A glutamine on an exposed loop marks the binding site on IalB, an invasion protein from Rhodobacterales, where it lies beside a stretch of β-sheet. The partner considered here is an 87-residue minibinder. All structures and binding effects that follow are computed rather than measured.

Target sequence: MHRIAHLALALTLPVTAALAQGTPPVTNGTQFGDWMIQCQAVGVQQTQCSLVQELTLSETGALVARVLVTELQGGPAIVGHVPIGAYLPSGVAYHVVGDDTPQREMIWQRCLGSICEGALALDDAEIERLSEGTMRFGYRPAPGADPVVVNIQLDGFAEGVAAMFGGN

Starting binder: SDISLYTLEEIIELFLRAAAKGKLDNAEENLDELFKSHPLDDDFKARLREVFARYKAARAAAGGKPSPESERLYREMYAMLAKVLAQ

The predicted pose of the binder on its target:
Amino acid sequence: MHRIAHLALALTLPVTAALAQGTPPVTNGTQFGDWMIQCQAVGVQQTQCSLVQELTLSETGALVARVLVTELQGGPAIVGHVPIGAYLPSGVAYHVVGDDTPQREMIWQRCLGSICEGALALDDAEIERLSEGTMRFGYRPAPGADPVVVNIQLDGFAEGVAAMFGGN
Amino acid sequence: SDISLYTLEEIIELFLRAAAKGKLDNAEENLDELFKSHPLDDDFKARLREVFARYKAARAAAGGKPSPESERLYREMYAMLAKVLAQ
């Protein structure tokens, strides 16, 4: 009558217990909510992975904004990519909707190829603030232009960071 | 940066909270941010600035503490801003 339920129960218990004992390696293309792991070869037997959310124009595929987490200087950093041509003196920033601490001012790192890059180091408290809801991410795309402000969904962010950095 | 990421509701709440705590410099910064980042009627902005200026004076007259006059002015600002959020 319910023999299928017994088979499903036996298959899940041993496998889930084994996987719960450690943090598995991240794999290119793994999805955490709205975030995806993207890995690139950066040298001989060296791979750099990032946790990525990207917004493009649907008509052209042109980049509007990319937000990612990667390792910088021995720890996790949040990184924003904006199209080259951005008015750098206005800065690049993010704010978690509903958070009562000030919006975060990212630090411009460089412009390379078709993008300019801002970054901030992450600590555990900031990762917790980025664990749910919506981030607003903004930059000024040209001198005198209105800012571009986009909504970035945070579902999966903390899980993805934990998977990349061991969740410690 | 000169980019504001606060929603209309968030910046209104930050303004009202700072004003209620008597953190008047912070409240003025939040009011400046509200007017910079969100379109509001010019007559409304001028009136809210006037009511806030009277609120600051009432707080100063009471040694920085709440008074019947400053509480009346706070409720006036609250009612004005609640109408903005109801739209």

The binder's N-terminal loop lies across the site, and its Ile3, Leu5 and Tyr6 all hydrogen-bond with that glutamine, the target's Gln103. Throughout, residues numbered 90 and above belong to the target, and lower numbers to the binder.

The first design carries Y6G. Tyr6 rests against the target's His95 and hydrogen-bonds to the backbone of Gln103. If this mutation is made, the binder is predicted to bind worse, so the starting design stands. No reliable bound arrangement emerges. Glycine probably costs both the side-chain contacts and some of the loop's stiffness.

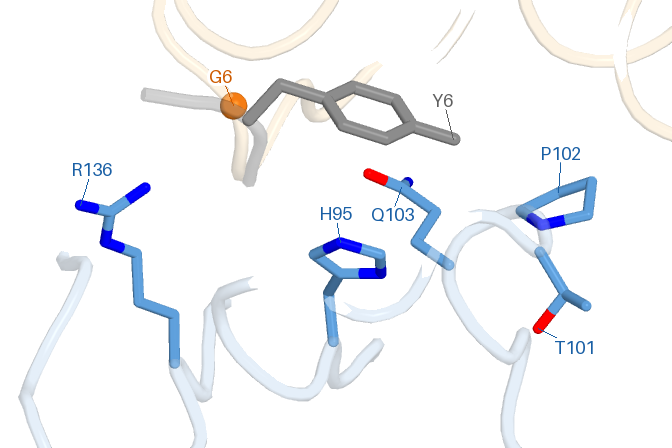
Y6G, with the old side chain in gray, the new residue in orange, and target residues including His95 and Gln103 in blue. Only one of the repeated predictions is pictured each time, with dashes for its possible hydrogen bonds; the text goes by what most predictions agree on, which may be fewer bonds.

The next design pairs I3L with L5N. Ile3 touches Ser90, Tyr139, Arg140 and Pro147, while Leu5 nestles among Ala93, Tyr94, His95, Gln103, Arg136 and Val149. The mutant is classed as strongly affinity-reducing in the prediction and is dropped. It cannot be placed on the target with confidence. Burying a polar asparagine is a plausible cause, although the two effects cannot be separated.

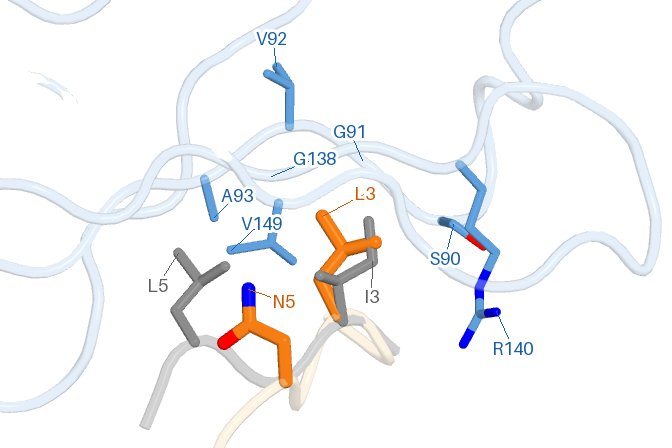
I3L and L5N near the target's Ser90, Ala93, Arg140 and Val149.

N30F changes a helix 2 asparagine that has no steady contact with the target. Judged against the starting design, its predicted hold is firmer, and it becomes the best design so far. Phe30 lies against Asp100, Thr101 and Pro102, suggesting that the ring supplies a second foothold. Salt bridges also appear from Glu10 to Arg136 and from Lys23 to Asp100.

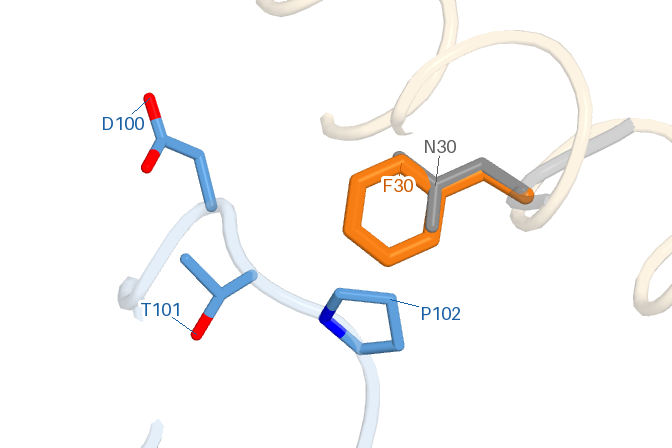
N30F beside the target's Asp100, Thr101 and Pro102, with the old binder laid onto the new pose.

E76Q removes a charge from helix 4, where Glu76 makes no lasting target contact. With this mutation the binder is expected to bind about equally well, and it is not kept. Gln76 also stays off the interface, which probably explains the indifference.

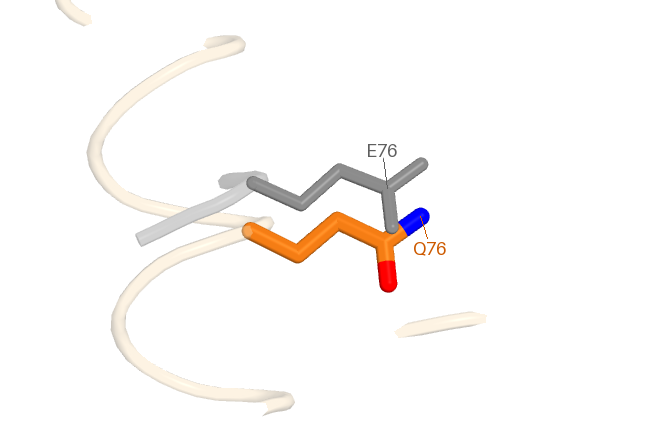
E76Q, with no target residue close enough to be drawn.

E33Q and K83P alter helices 2 and 4, at positions that do not steadily touch the target. The prediction classes the pair as affinity-enhancing, and both are carried forward. Gln33 grazes Gln103, Pro83 remains out of contact, and Asn26 now meets Pro102, though the Lys23 salt bridge is lost. Shedding negative charge near an acidic target loop may help, but neither mutation can be credited alone.

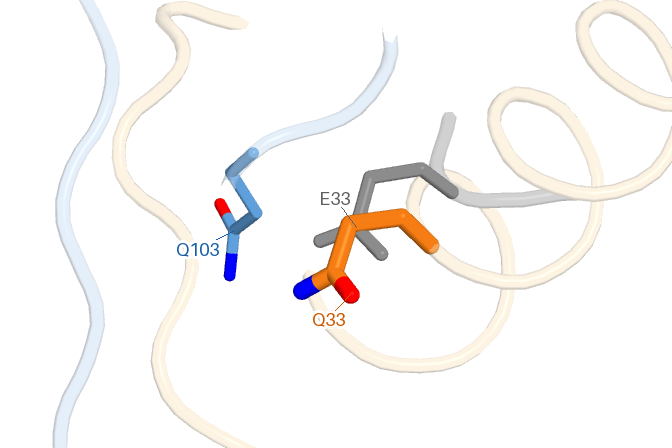
E33Q beside the target's Gln103.

N26H replaces the helix 2 asparagine that leans on Pro102. Compared with the best design so far, the modelled hold is neither firmer nor looser, so Asn26 stays. His26 reaches Thr101 as well as Pro102, but the added contact apparently contributes little.

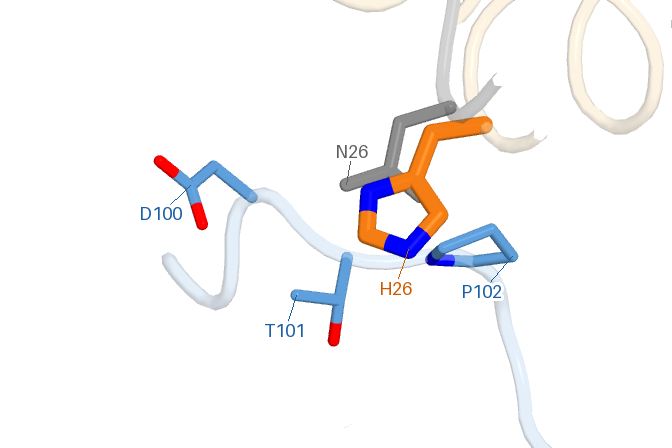
N26H beside the target's Asp100, Thr101 and Pro102.

Y6N shortens the tyrosine that now lies against His95 and Gln103 and hydrogen-bonds to the latter's backbone. If it is made, predicted binding is worse, and Tyr6 is retained. Asn6 hydrogen-bonds to His95, but the ring's contacts disappear, along with a backbone hydrogen bond between Asp2 and Ser90. In this setting the new bond seems not to repay those losses.

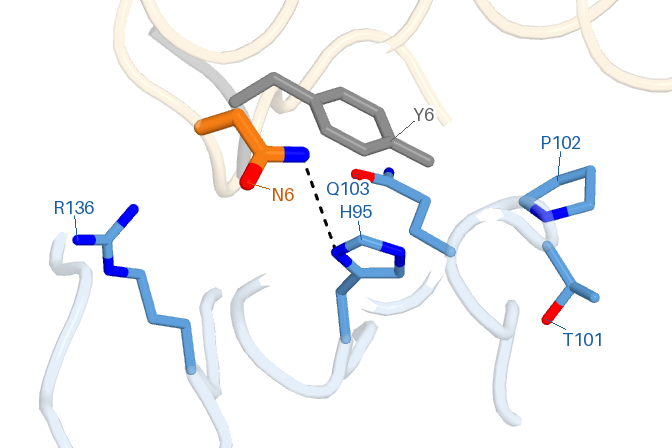
Y6N near the target's His95, Gln103 and Arg136.

H38F changes a loop histidine with no regular target partner. Its computed classification is affinity-enhancing, and it joins the best design so far. Phe38 has no partner either, so direct contacts do not explain the gain. Elsewhere Ser1 hydrogen-bonds to the Ser90 backbone and Gln33 to Gln103, which may reflect a small adjustment of the binder.

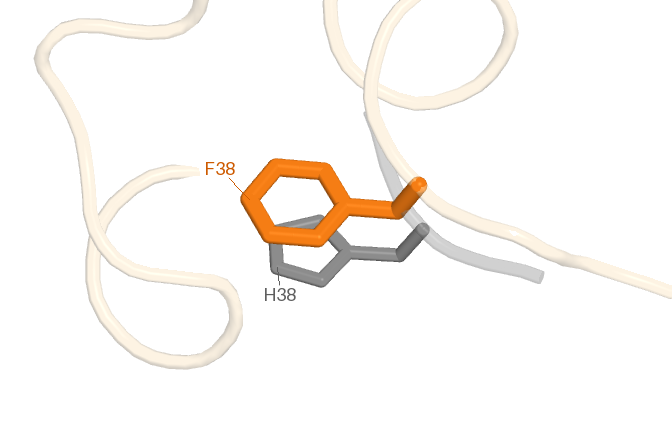
H38F, with no target residue near enough to be shown.

Another design combines D2S and T7D. Asp2 hydrogen-bonds to Ser90 and forms a salt bridge with Arg140, whereas Thr7 has no steady contact. Against the best design so far, the predicted hold is far looser, and both are discarded. Ser2 only brushes Ser90, and Asp7 scarcely reaches Arg136. The lost salt bridge is a likely cause, though Asp7 may share the blame.

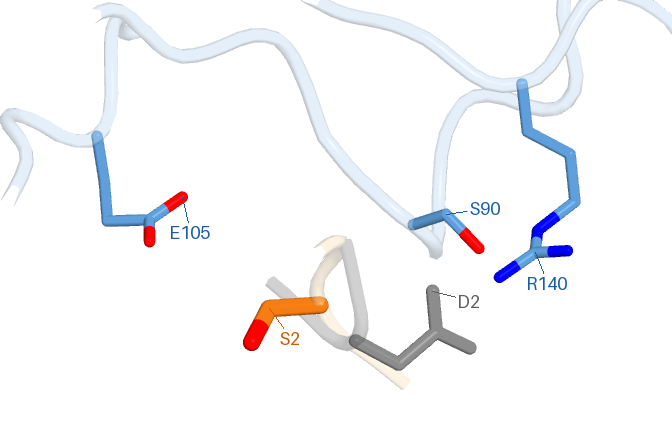
D2S near the target's Ser90, Glu105 and Arg140.

N26H is now tried with Phe38 present, Asn26 still resting on Pro102. The binder is predicted to bind about as well as without it, and the mutation is left out. Histidine again adds contact with Thr101, reinforcing the inference that extra bulk here is tolerated but unrewarded.

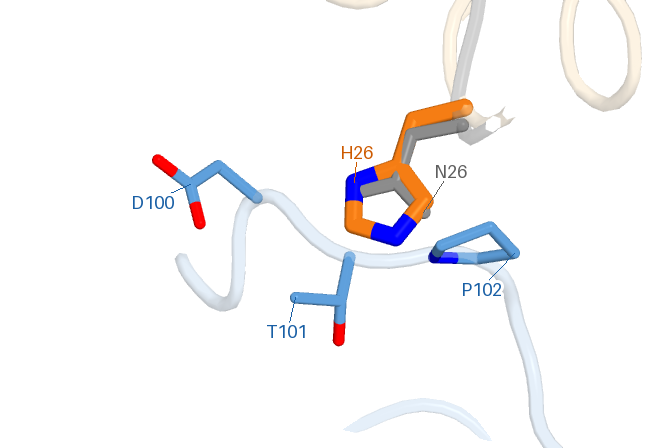
N26H with the target's Asp100, Thr101 and Pro102.

Y6N is next paired with E29K. Tyr6 contacts His95 and Gln103, and Glu29, in helix 2, touches Pro102. This mutant is classed as affinity-enhancing by prediction, and both mutations are adopted. Asn6 hydrogen-bonds to His95, and Lys29 keeps the contact with Pro102. Since Y6N alone fared worse, a positive charge near the target's Asp99 and Asp100 is an attractive explanation. However, Lys29 forms no salt bridge and is never tested alone, and the earlier Y6N design lacked Phe38.

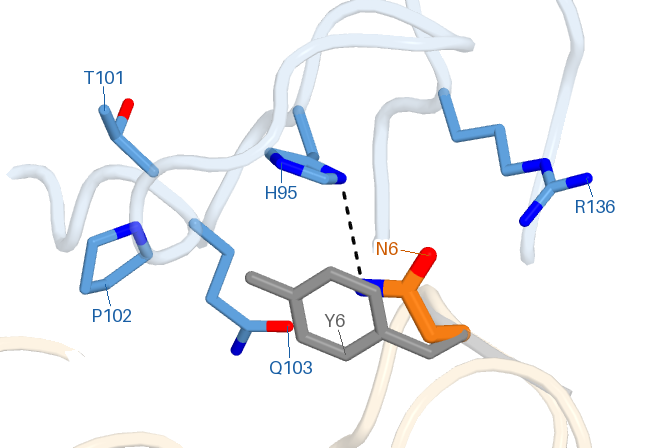
Y6N with the target's His95, Pro102 and Gln103.

L5F enlarges the leucine that sits on the target's strands and makes backbone hydrogen bonds to Gln103 and Arg136. Relative to the best design so far, the modelled grip is far looser, so Leu5 remains. Phe5 keeps those contacts and adds Phe137 and Gly138, but the Asn6 bond to His95 and the Glu10 bridge to Arg136 vanish. The ring probably fits only by disturbing its neighbours.

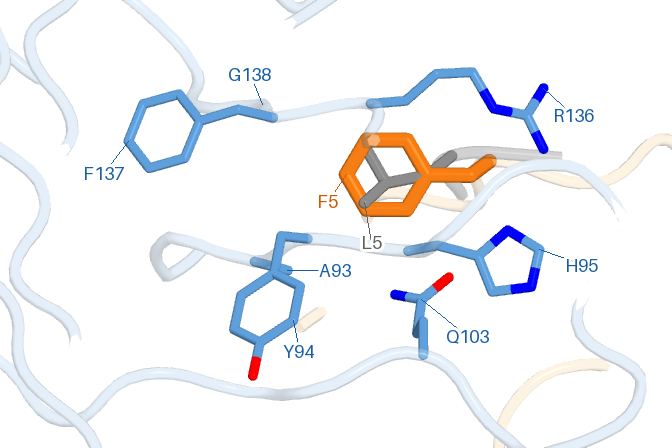
L5F among the target's Ala93, His95, Arg136, Phe137 and Gly138.

L5I and F30Q change that same leucine and the ring lying on Asp100, Thr101 and Pro102. If both are made, the binder is expected to bind worse, and neither is kept. Ile5 gains Gly138 but loses Val149 and the backbone bond to Arg136, while Gln30 merely skims its loop. Poorer packing at either position could account for the decline.

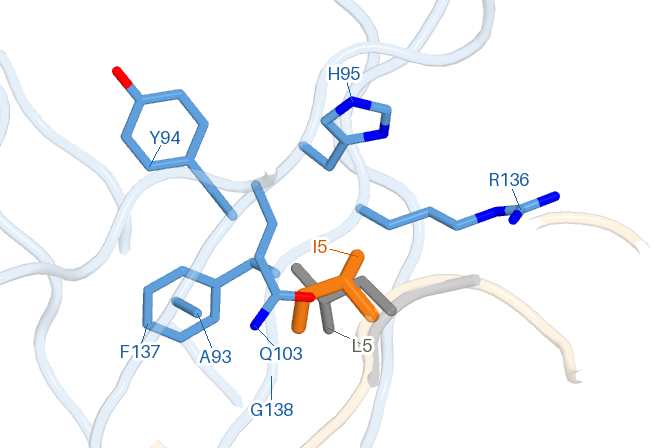
L5I among the target's Ala93, His95, Gln103 and Arg136.

S4E and N26D replace a loop serine that lightly touches Gln103 and the asparagine on Pro102. The computed classification is strongly affinity-reducing, and the pair is set aside. Glu4 makes glancing contact with Gln103 and Val149, Asp26 stays on Pro102, and Gln33 loses its hydrogen bond. Repulsion between Asp26 and the acidic loop is plausible, although Glu4 may also be costly.

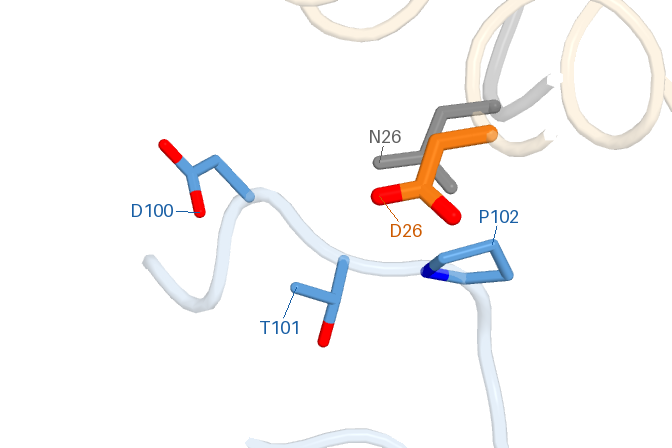
N26D beside the target's Asp100, Thr101 and Pro102.

D2Q and K29Q neutralize the aspartate paired with Arg140 and the lysine lying on Pro102. Judged against the best design so far, the predicted hold is much looser, so both charges stay. Gln2 still touches Ser90 but has neither the hydrogen bond nor the salt bridge, and Gln29 still touches Pro102. With the packing preserved, lost polar and electrostatic attraction is the likely reason.

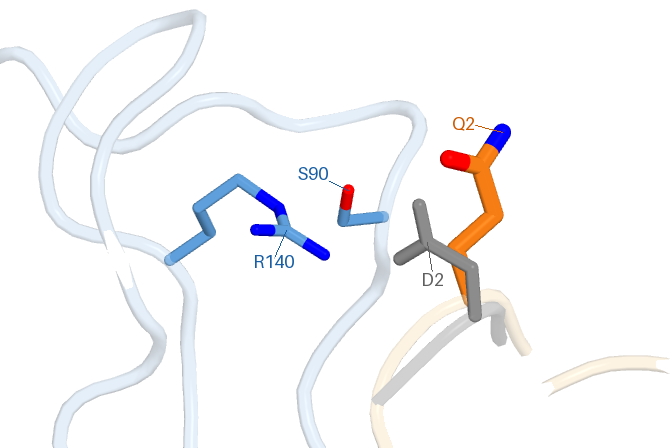
D2Q near the target's Ser90 and Arg140.

I3Y and S4T alter adjacent loop residues. Ile3 fits against Ser90, Tyr139, Arg140 and Pro147, and Ser4 just reaches Gln103. With both mutations, the binder is predicted to bind far worse, and they are rejected. Tyr3 hydrogen-bonds to the backbones of Gly91 and Gly138 but leaves Tyr139 and Arg140, while Thr4 adds no contact. The bulky ring and branched threonine may together strain the loop.

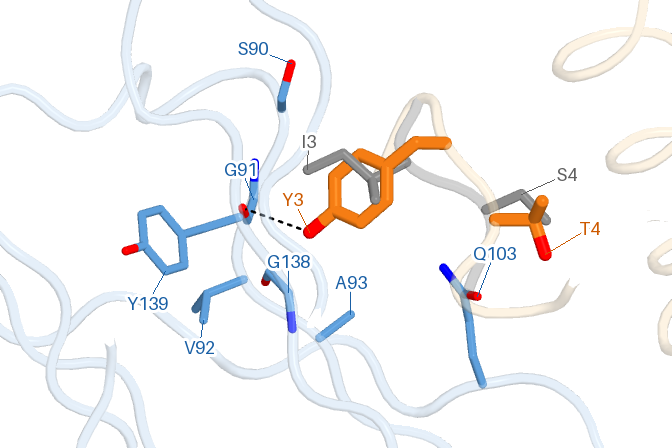
I3Y and S4T near the target's Gly91, Gln103, Gly138 and Tyr139.

I3Y alone replaces the same isoleucine while leaving Ser4 in place. The prediction classes it as affinity-reducing, and Ile3 is kept. Tyr3 retains all of isoleucine's partners and bonds to both glycines, yet Leu14 loses touch with Asp100. Tyrosine may shift the binder or pay a price for burying its hydroxyl. The milder decline suggests that S4T adds harm of its own alongside Tyr3.

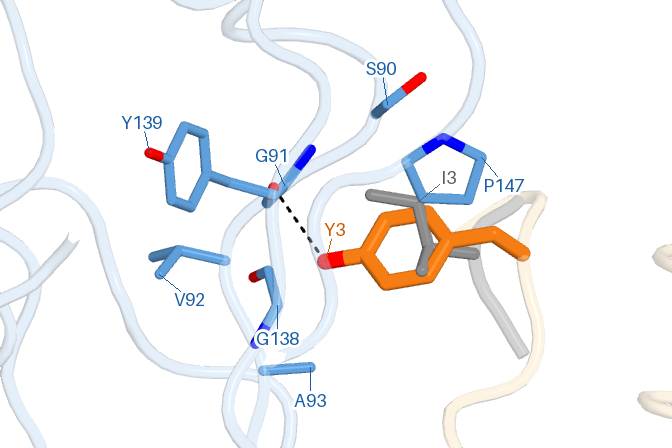
I3Y near the target's Ser90, Gly91, Gly138, Tyr139 and Pro147.

The best design overall carries Y6N, E29K, N30F, E33Q, H38F and K83P. It is predicted to bind far better than the starting design, with a confidently modelled interface.

Final binder: SDISLNTLEEIIELFLRAAAKGKLDNAEKFLDQLFKSFPLDDDFKARLREVFARYKAARAAAGGKPSPESERLYREMYAMLAPVLAQ

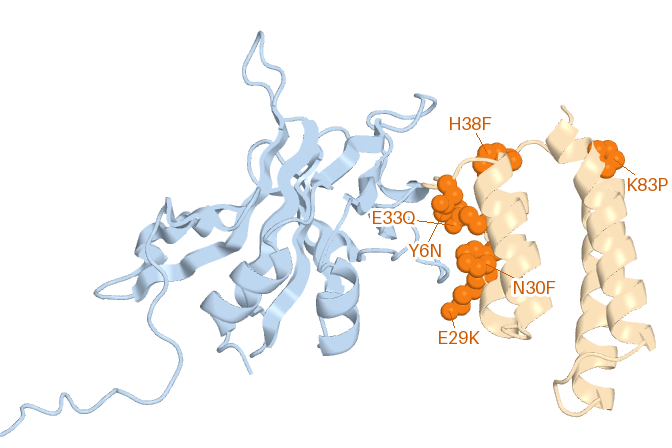
The final complex, with the target in pale blue, the binder in pale orange, and side chains that differ from the start as orange spheres.

The predictions favor a binder that holds this target in two places. In the N-terminal loop they prefer aspartate at position 2, facing Ser90 and Arg140, and medium-sized aliphatic side chains at positions 3 and 5, namely isoleucine and leucine. Asparagine at position 6 serves against His95 when accompanied by Lys29 and Phe38. Along helix 2 they favor an aromatic ring at position 30 against the target loop from Asp100 to Pro102, flanked by neutral or positive residues at 26, 29 and 33. Helix 1 supports both regions, with Glu10 paired to Arg136, and Leu14 and Lys21 meeting Asp100.

The predictions disfavor aromatic residues at positions 3 and 5, even when these add contacts, and glycine at position 6. On the less certain evidence of paired mutations, they also argue against removing the charge at position 2, placing a polar residue at 5 or 30, replacing Ser4, and bringing acidic side chains near the target's acidic loop.